# Fitting a nanobody to a LytTR family regulator from Spirosoma

A surface that mixes leucine and tyrosine with amides, histidines and acids poses an awkward chemical problem: a binder has to cover the nonpolar parts without leaving nearby polar groups cut off from water and unpaired. Such a site, spread over strands and loops of a Spirosoma LytTR family transcriptional regulator, was the target for this nanobody. All structures and effects on binding were computed, and none was tested by experiment.

Target sequence: MYMKKNLPKKQGIKHFEPHSVLYLTGDANYSRIHLLNGKVFLSSYNLKWFAQKWPSFLRLHKQALVNPAYVHHLSVAPTLQSASYVVMQDQVQLPISRRRVSGIVYHFRQV

Starting nanobody: EVQLVESGGGLVQAGGSLRLSCVASGINIEDRIMAWYRQPPGNERDWVATIYKEIILYADSVKGRFTVSRDNAKNTLYLQMNSLEPEDTATYYCWDLRTKIWGQGTLVTVSS

Predicted structure:
Amino acid sequence: MYMKKNLPKKQGIKHFEPHSVLYLTGDANYSRIHLLNGKVFLSSYNLKWFAQKWPSFLRLHKQALVNPAYVHHLSVAPTLQSASYVVMQDQVQLPISRRRVSGIVYHFRQV
Amino acid sequence: EVQLVESGGGLVQAGGSLRLSCVASGINIEDRIMAWYRQPPGNERDWVATIYKEIILYADSVKGRFTVSRDNAKNTLYLQMNSLEPEDTATYYCWDLRTKIWGQGTLVTVSS
Repeated sequence: MYMKKNLPKKQGIKHFEPHSVLYLTGDANYSRIHLLNGKVFLSSYNLKWFAQKWPSFLRLHKQALVNPAYVHHLSVAPTLQSASYVVMQDQVQLPISRRRVSGIVYHFRQV
Repeated sequence: EVQLVESGGGLVQAGGSLRLSCVASGINIEDRIMAWYRQPPGNERDWVATIYKEIILYADSVKGRFTVSRDNAKNTLYLQMNSLEPEDTATYYCWDLRTKIWGQGTLVTVSS
């Protein structure tokens, strides 16, 4: 849990090139932008806005949007009883909502 | 065992150039997000540059003066530093994003 005075400084979208972004996570009305240099910035734009601005990014669930260029691999659940994950190049594992799994798998087959 | 070994640091006059090397073992740098950081005396480590495949990112303070490259056959990451300034004085580290392993660092001192 973050205290207000300890939140990352907000920055506008114009300061971030998409190729510098590893992934984004959502937090109520804000997005956290996780950069390749390890820094995290807070934006007042939500994930839907970023998904429209960077259409090549993949929505994993309502709170996660990833740059597919930096995906290490997929961990696709063998059954519906297990969660599927995207494993990013920094080894962070981000869950994929059940309804989005097939679309994510299809995307990585085409590349 | 993963190791990153930096070398090439030394004393240089302002305006001079140095090339740093980072030899990696235990990992293959070709498909990795790798970075250079530096730690000025008495300060925290600052990001300098990141490389992944064809993507190279630089801190604003070094753009146009520093160049990152790699030699995949030698498993070595390079940092070419030109037009050095006293503010570039620091211990320089290479870093692997996946393992979060640091090298031992190499000291660069830029005299005025």

Numbering is sequential along each chain and follows no antibody scheme. Each candidate was made from the current lead, initially the starting nanobody, and its edits were carried forward only if it became the lead.

## The contacts around target Gln89

Y52D replaced a CDR2 tyrosine that lay against target Tyr70 and Gln89. For predicted binding, the edit was strongly detrimental. The complex could not be modelled with confidence. A likely reason is that aspartate removed a broad packing surface and introduced a charge that is costly to shield from water.

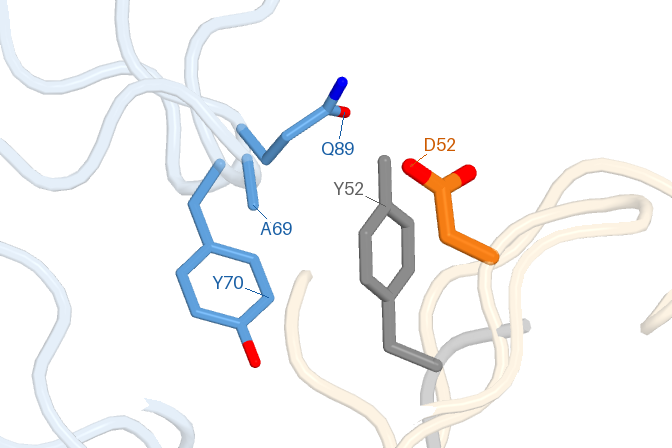
Y52D near target Ala69, Tyr70 and Gln89, with the old side chain in gray, the new one in orange and target residues in blue. The close-ups each come from a single predicted structure, whose polar contacts are dashed; the text counts only contacts that most of the models share.

R98L was examined in CDR3, where binder Arg98 hydrogen-bonded to target His72 and Gln89, rested against His72 and Gln91, and made a backbone hydrogen bond to Gln91. Modelled binding was essentially unaffected, and the edit was not kept. Leu98 touched only Gln91. The pose shifted, moving binder Trp47 from target Asn37 to Glu17, His19 and Ser20, and taking binder Tyr52 and Ile55 off target Tyr70. Either the arginine's hydrogen bonds were worth little or the new packing made up for them.

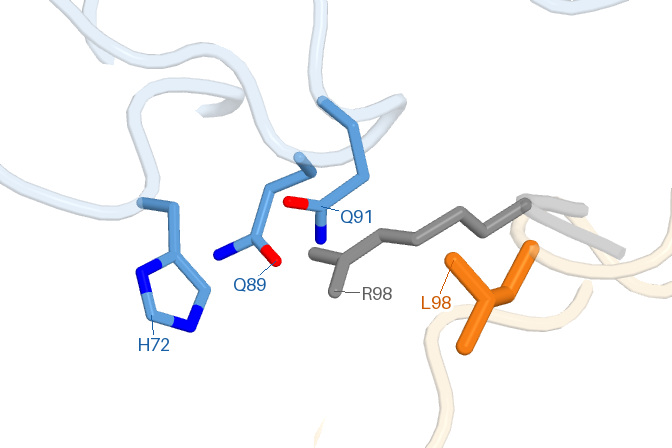
R98L beside target His72, Gln89 and Gln91.

I33L+R98F changed the same arginine together with Ile33 of CDR1, which touched target Leu36, Tyr70 and Gln89. Association was predicted to be disfavored relative to the current lead. No reliable pose emerged. Leucine's different branching or phenylalanine's bulk may have fitted poorly, but their effects could not be separated.

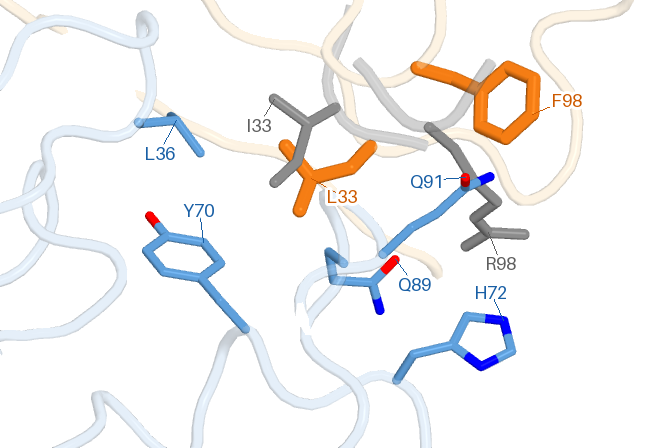
I33L+R98F with target Leu36, Tyr70, His72, Gln89 and Gln91.

## CDR2 and the target's His19 loop

L57Y exchanged a CDR2 leucine that sat against target His19 and Ser20. As far as computed binding went, it was beneficial, and this candidate became the current lead. Tyr57 met target His19 and Ala69, a span that its larger ring may have covered more easily. The nanobody also shifted: its Trp47 left target Asn37 for Glu17, His19 and Ser20, while its Tyr52 lost its packing against target Tyr70 and Gln89. The gain may therefore have come from the new seating as well as from the ring itself.

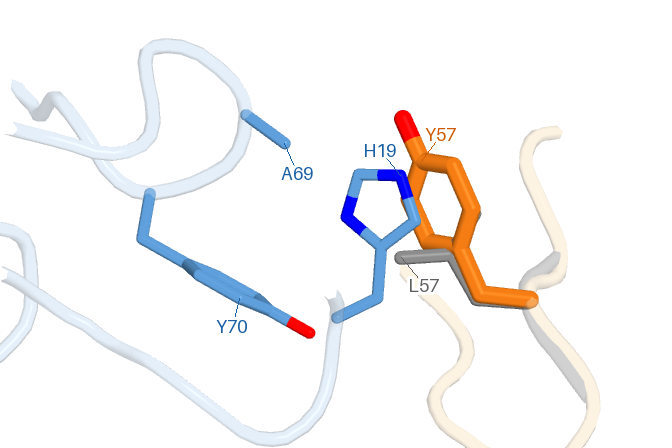
L57Y with target His19, Ala69 and Tyr70, the old binder superimposed on the new pose.

## The surface around target Leu36 and Tyr70

I33E put an acid in place of binder Ile33, which now rested on target Tyr70 and Gln89. Predicted binding was greatly diminished by it. The model gave no dependable placement, plausibly because a carboxylate would have had to shed water beside an aromatic ring and a neutral amide, neither of which could balance its charge.

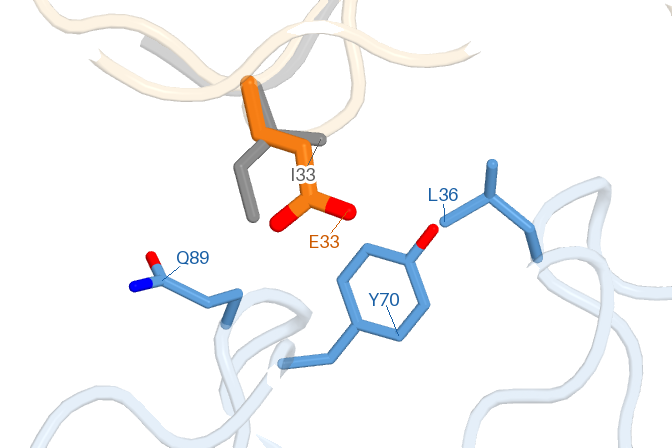
I33E overlaid on the earlier design's pose, with target Leu36, Tyr70 and Gln89.

L97N+R98I altered adjacent CDR3 residues. In the current lead, Leu97 lay against target Leu36, Gln89 and Asp90, whereas Arg98 only grazed target Gln91. The modelled association was strongly disfavored, and its geometry was uncertain. Trading leucine's nonpolar surface for an amide may have been costly, although a β-branched isoleucine could also have disturbed the loop.

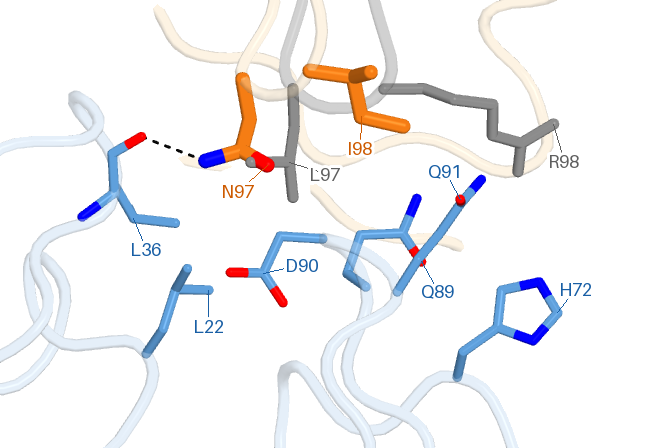
L97N+R98I among target Leu22, Leu36, His72, Gln89, Asp90 and Gln91.

L97E changed only the leucine facing target Leu36, Gln89 and Asp90. In terms of expected binding, it was severely detrimental. No trustworthy contacts could be read from the model, but glutamate would presumably have suited neither the hydrocarbon of Leu36 nor the negative charge of Asp90.

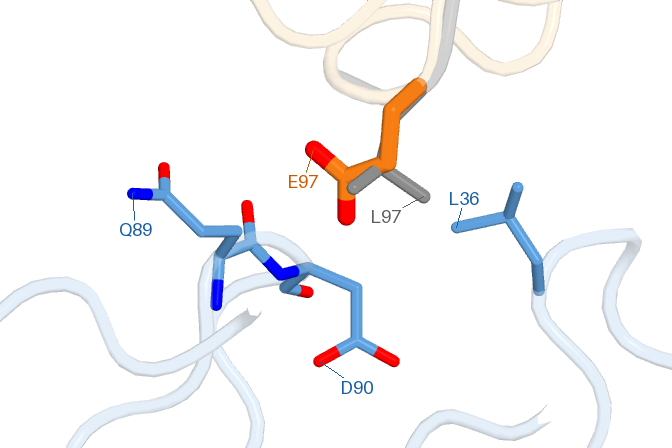
L97E placed on the earlier design's pose, beside target Leu36, Gln89 and Asp90.

## CDR1 and CDR2, from target His19 to Gln89

N28I+Y57L changed Asn28 of CDR1, which had no persistent target contact, and returned Tyr57, then against target His19 and Ala69, to leucine. Computed association was less favorable than for the current lead. Ile28 made no lasting contact either, and Leu57 touched target His19, Ser20 and Leu36. The pose moved back toward the starting arrangement, with binder Trp47 on target Asn37 and binder Tyr52 and Ile55 on target Tyr70. Together with the earlier single edit, this suggested that Tyr57 supported the preferred seating.

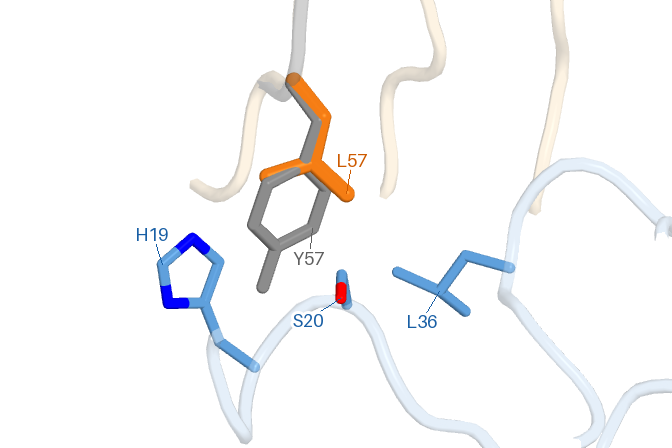
Y57L with target His19, Ser20 and Leu36, the old binder superimposed on the new pose.

I33E+Y52G replaced binder Ile33, on target Tyr70 and Gln89, and binder Tyr52, which by then only brushed Gln89. This candidate's association was predicted to be far less favorable than the current lead's. Its position on the target was unresolved. Glutamate at 33 had already done similar harm alone, so little could be learned about the glycine.

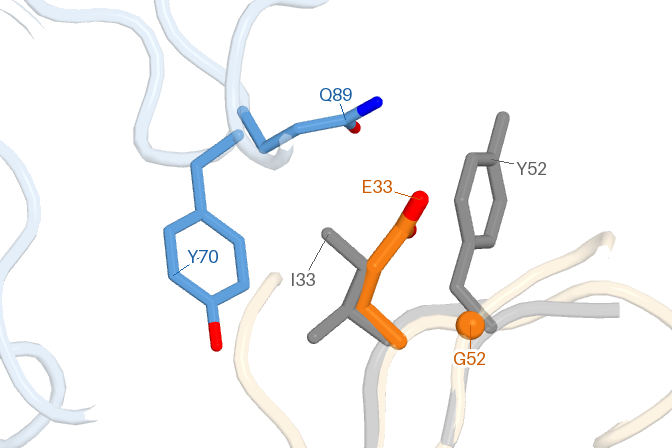
I33E+Y52G overlaid on the earlier design's pose, with target Tyr70 and Gln89.

T50N+Y52F fell within CDR2, where Thr50 both leaned on and hydrogen-bonded to target Tyr70, and Tyr52 lightly touched target Gln89. For modelled binding, the pair was highly detrimental. No convincing complex was obtained. Asparagine can form hydrogen bonds, but it has a different reach and lacks threonine's methyl group, so it may have been a poor substitute beside Tyr70. A cost from losing the hydroxyl at 52 could not be excluded.

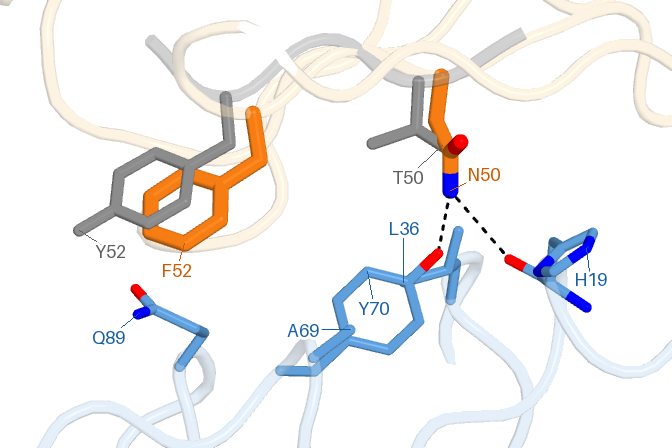
T50N+Y52F with target His19, Leu36, Ala69, Tyr70 and Gln89.

## The target's Gln89 to Gln91 stretch

I33N+L97A replaced two aliphatic binder residues, Ile33 against target Tyr70 and Gln89, and Leu97 against target Leu36, Gln89 and Asp90. Computed binding was sharply diminished, and the pose was too uncertain to interpret. Making one side chain polar and shortening the other probably withdrew nonpolar cover with nothing supplied in return.

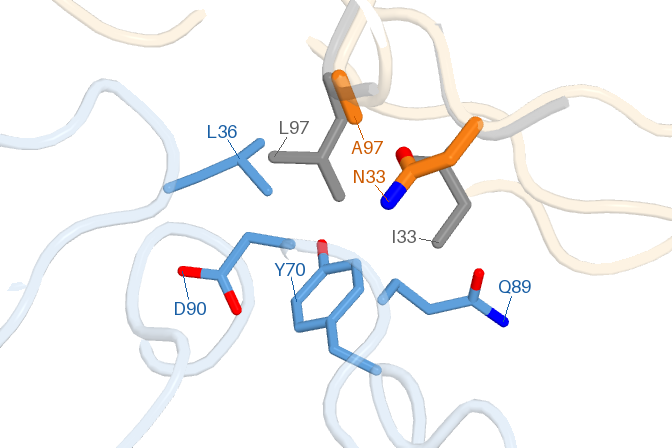
I33N+L97A placed on the earlier design's pose, with target Leu36, Tyr70, Gln89 and Asp90.

Y57R+L97F substituted the binder tyrosine on target His19 and Ala69 and the binder leucine on target Leu36, Gln89 and Asp90. Predicted association was heavily disfavored relative to the current lead. The model did not settle on a binding mode. A flexible, charged arginine may have failed to stand in for the flat ring, or phenylalanine may have crowded its site; neither edit was tried alone.

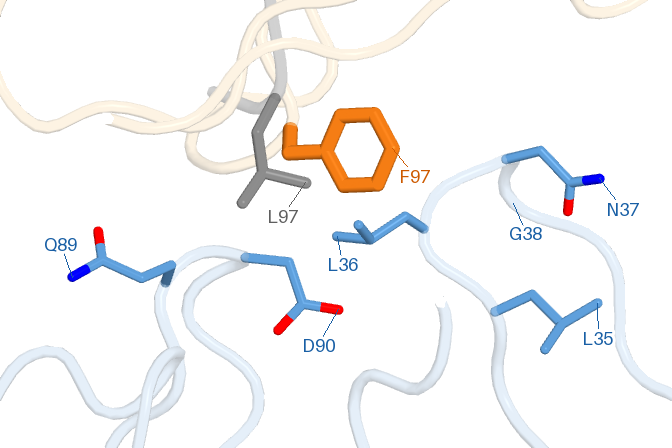
L97F near target Leu35, Leu36, Asn37, Gly38, Gln89 and Asp90.

R98Y exchanged the CDR3 arginine that made only glancing contact with target Gln91. As far as predicted binding went, it was strongly detrimental. Tyr98 touched Gln91 just as faintly, so the contacts did not explain the loss.

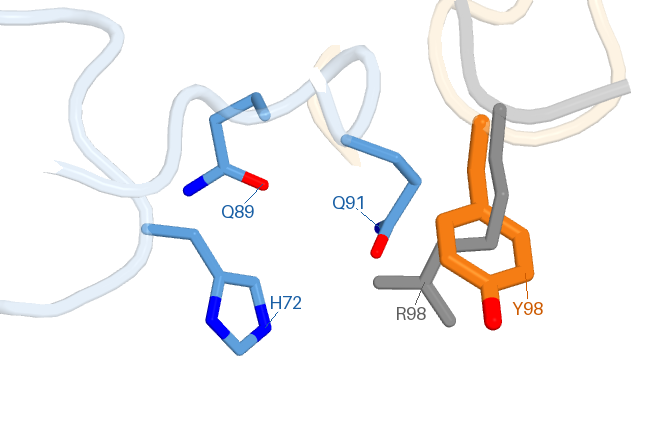
R98Y beside target His72, Gln89 and Gln91.

## Side chains facing target Tyr70, Gln89 and Leu36

I33V+Y52L shortened the binder isoleucine on target Tyr70 and Gln89 and replaced the binder tyrosine that skimmed Gln89. Modelled binding was greatly enhanced, and both edits joined L57Y in the current lead. Val33 kept the isoleucine's partners, while Leu52 settled against Gln89. In the framework, Glu44 gained a salt bridge to target Lys14, and Ala59 lost contact with target Glu17. Smaller side chains that remained nonpolar may have let the surfaces fit more closely, though neither edit could be credited alone.

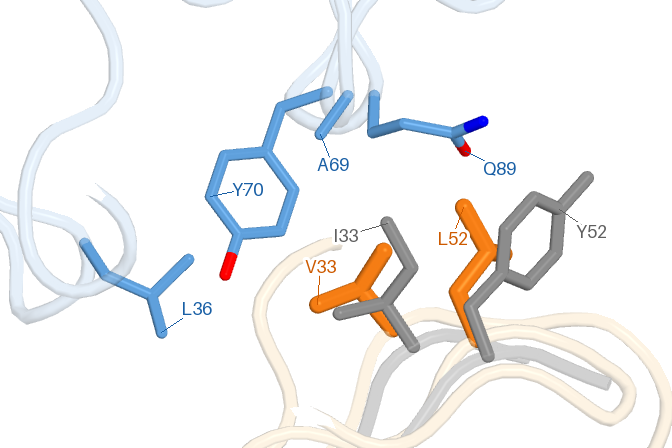
I33V+Y52L with target Leu36, Ala69, Tyr70 and Gln89.

L97G removed a CDR3 side chain that now reached target Leu22 as well as Leu36, Gln89 and Asp90. Association was computed to be strongly disfavored relative to the current lead. No well-defined pose was found. With the surrounding binder residues unchanged, glycine probably left a gap or loosened the loop.

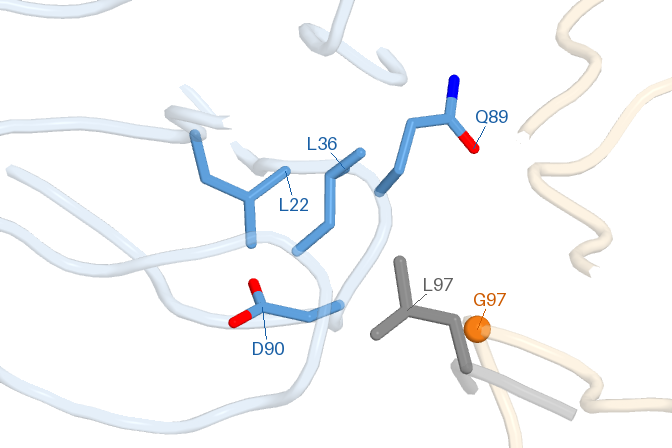
L97G beside target Leu22, Leu36, Gln89 and Asp90.

V33D replaced the CDR1 valine lying on target Tyr70 and Gln89. For expected binding, the edit was very detrimental, and the nanobody could not be placed reliably. Aspartate is close to valine in size, so this result, like that for glutamate, pointed to charge and lost nonpolar packing as the likely causes.

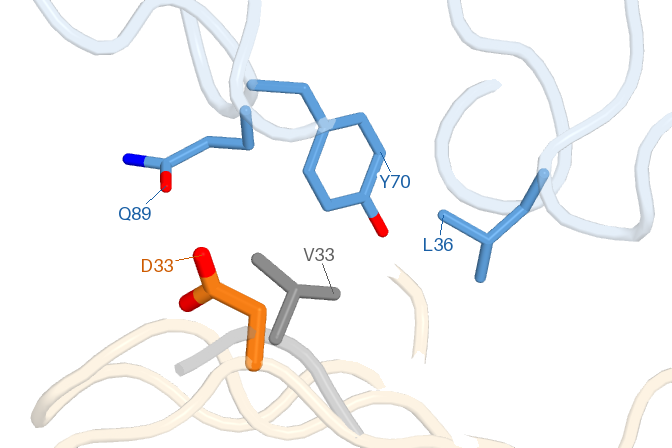
V33D overlaid on the earlier design's pose, with target Leu36, Tyr70 and Gln89.

W95L+L97G was examined in CDR3. Trp95 hydrogen-bonded to the backbone of target Leu36 and lay against Asn37, while Leu97 touched target Leu22, Leu36, Gln89 and Asp90. Predicted binding was enhanced, and the candidate became the current lead. Leu95 packed against Leu36 and Asn37, and Gly97 only grazed Leu36 and Asp90. Binder Val33 gained contact with target Leu36, binder Arg98 settled on target Gln91, and binder Lys100 formed a hydrogen bond to the Leu36 backbone.

Because L97G alone had been so damaging in the same background, W95L accounted for the reversal. Leu95 may have taken over the covering of Leu36, while the slimmer loop let Lys100 replace the tryptophan's hydrogen bond. Whether W95L would have helped with Leu97 still present was not tested.

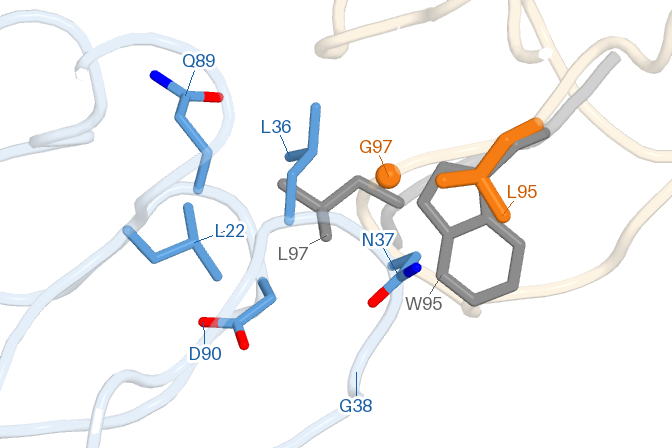
W95L+L97G among target Leu22, Leu36, Asn37, Gly38, Gln89 and Asp90.

## The interface as a whole

The best design carried I33V+Y52L+L57Y+W95L+L97G. It had a confidently modelled interface and was predicted to bind far better than the starting nanobody.

Final sequence: EVQLVESGGGLVQAGGSLRLSCVASGINIEDRVMAWYRQPPGNERDWVATILKEIIYYADSVKGRFTVSRDNAKNTLYLQMNSLEPEDTATYYCLDGRTKIWGQGTLVTVSS

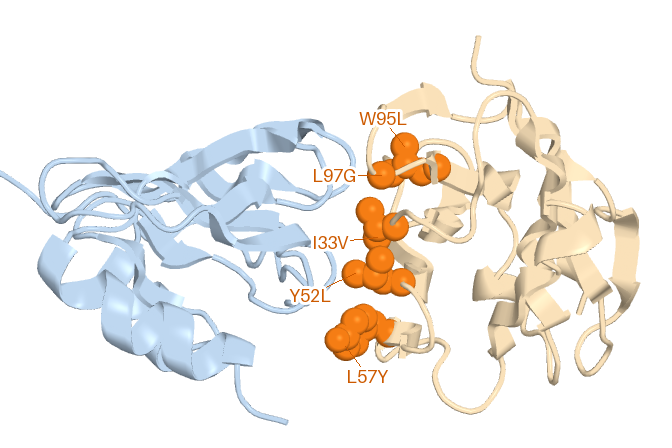
The final complex, with the target in pale blue, the binder in pale orange and the side chains that differ from the start as orange spheres.

The predictions favored compact nonpolar side chains over target Leu36, Tyr70 and Gln89: valine at binder position 33 together with leucine at 52, and a CDR3 leucine against Leu36. That leucine could sit at 97 or, better, at 95 with glycine at 97. At binder position 57, tyrosine was preferred to leucine, reaching target His19 and Ala69 while the framework's Trp47 covered target Glu17, His19 and Ser20.

Polar contacts surrounded this packing in the final model. Binder Thr50 hydrogen-bonded to target Tyr70, and binder Tyr37 to the backbone of target Asn37. Binder Glu44 and Lys100 formed salt bridges with target Lys14 and Asp90, respectively. None of these binder residues was edited alone, so their individual worth remained unknown.

The predictions argued against acids at binder positions 33, 52 and 97, against tyrosine in place of Arg98, and against removing Leu97 without a compensating edit. They favored a binder that kept target Leu36 and Tyr70 covered with modestly sized, uncharged side chains and offered a ring to the His19 loop.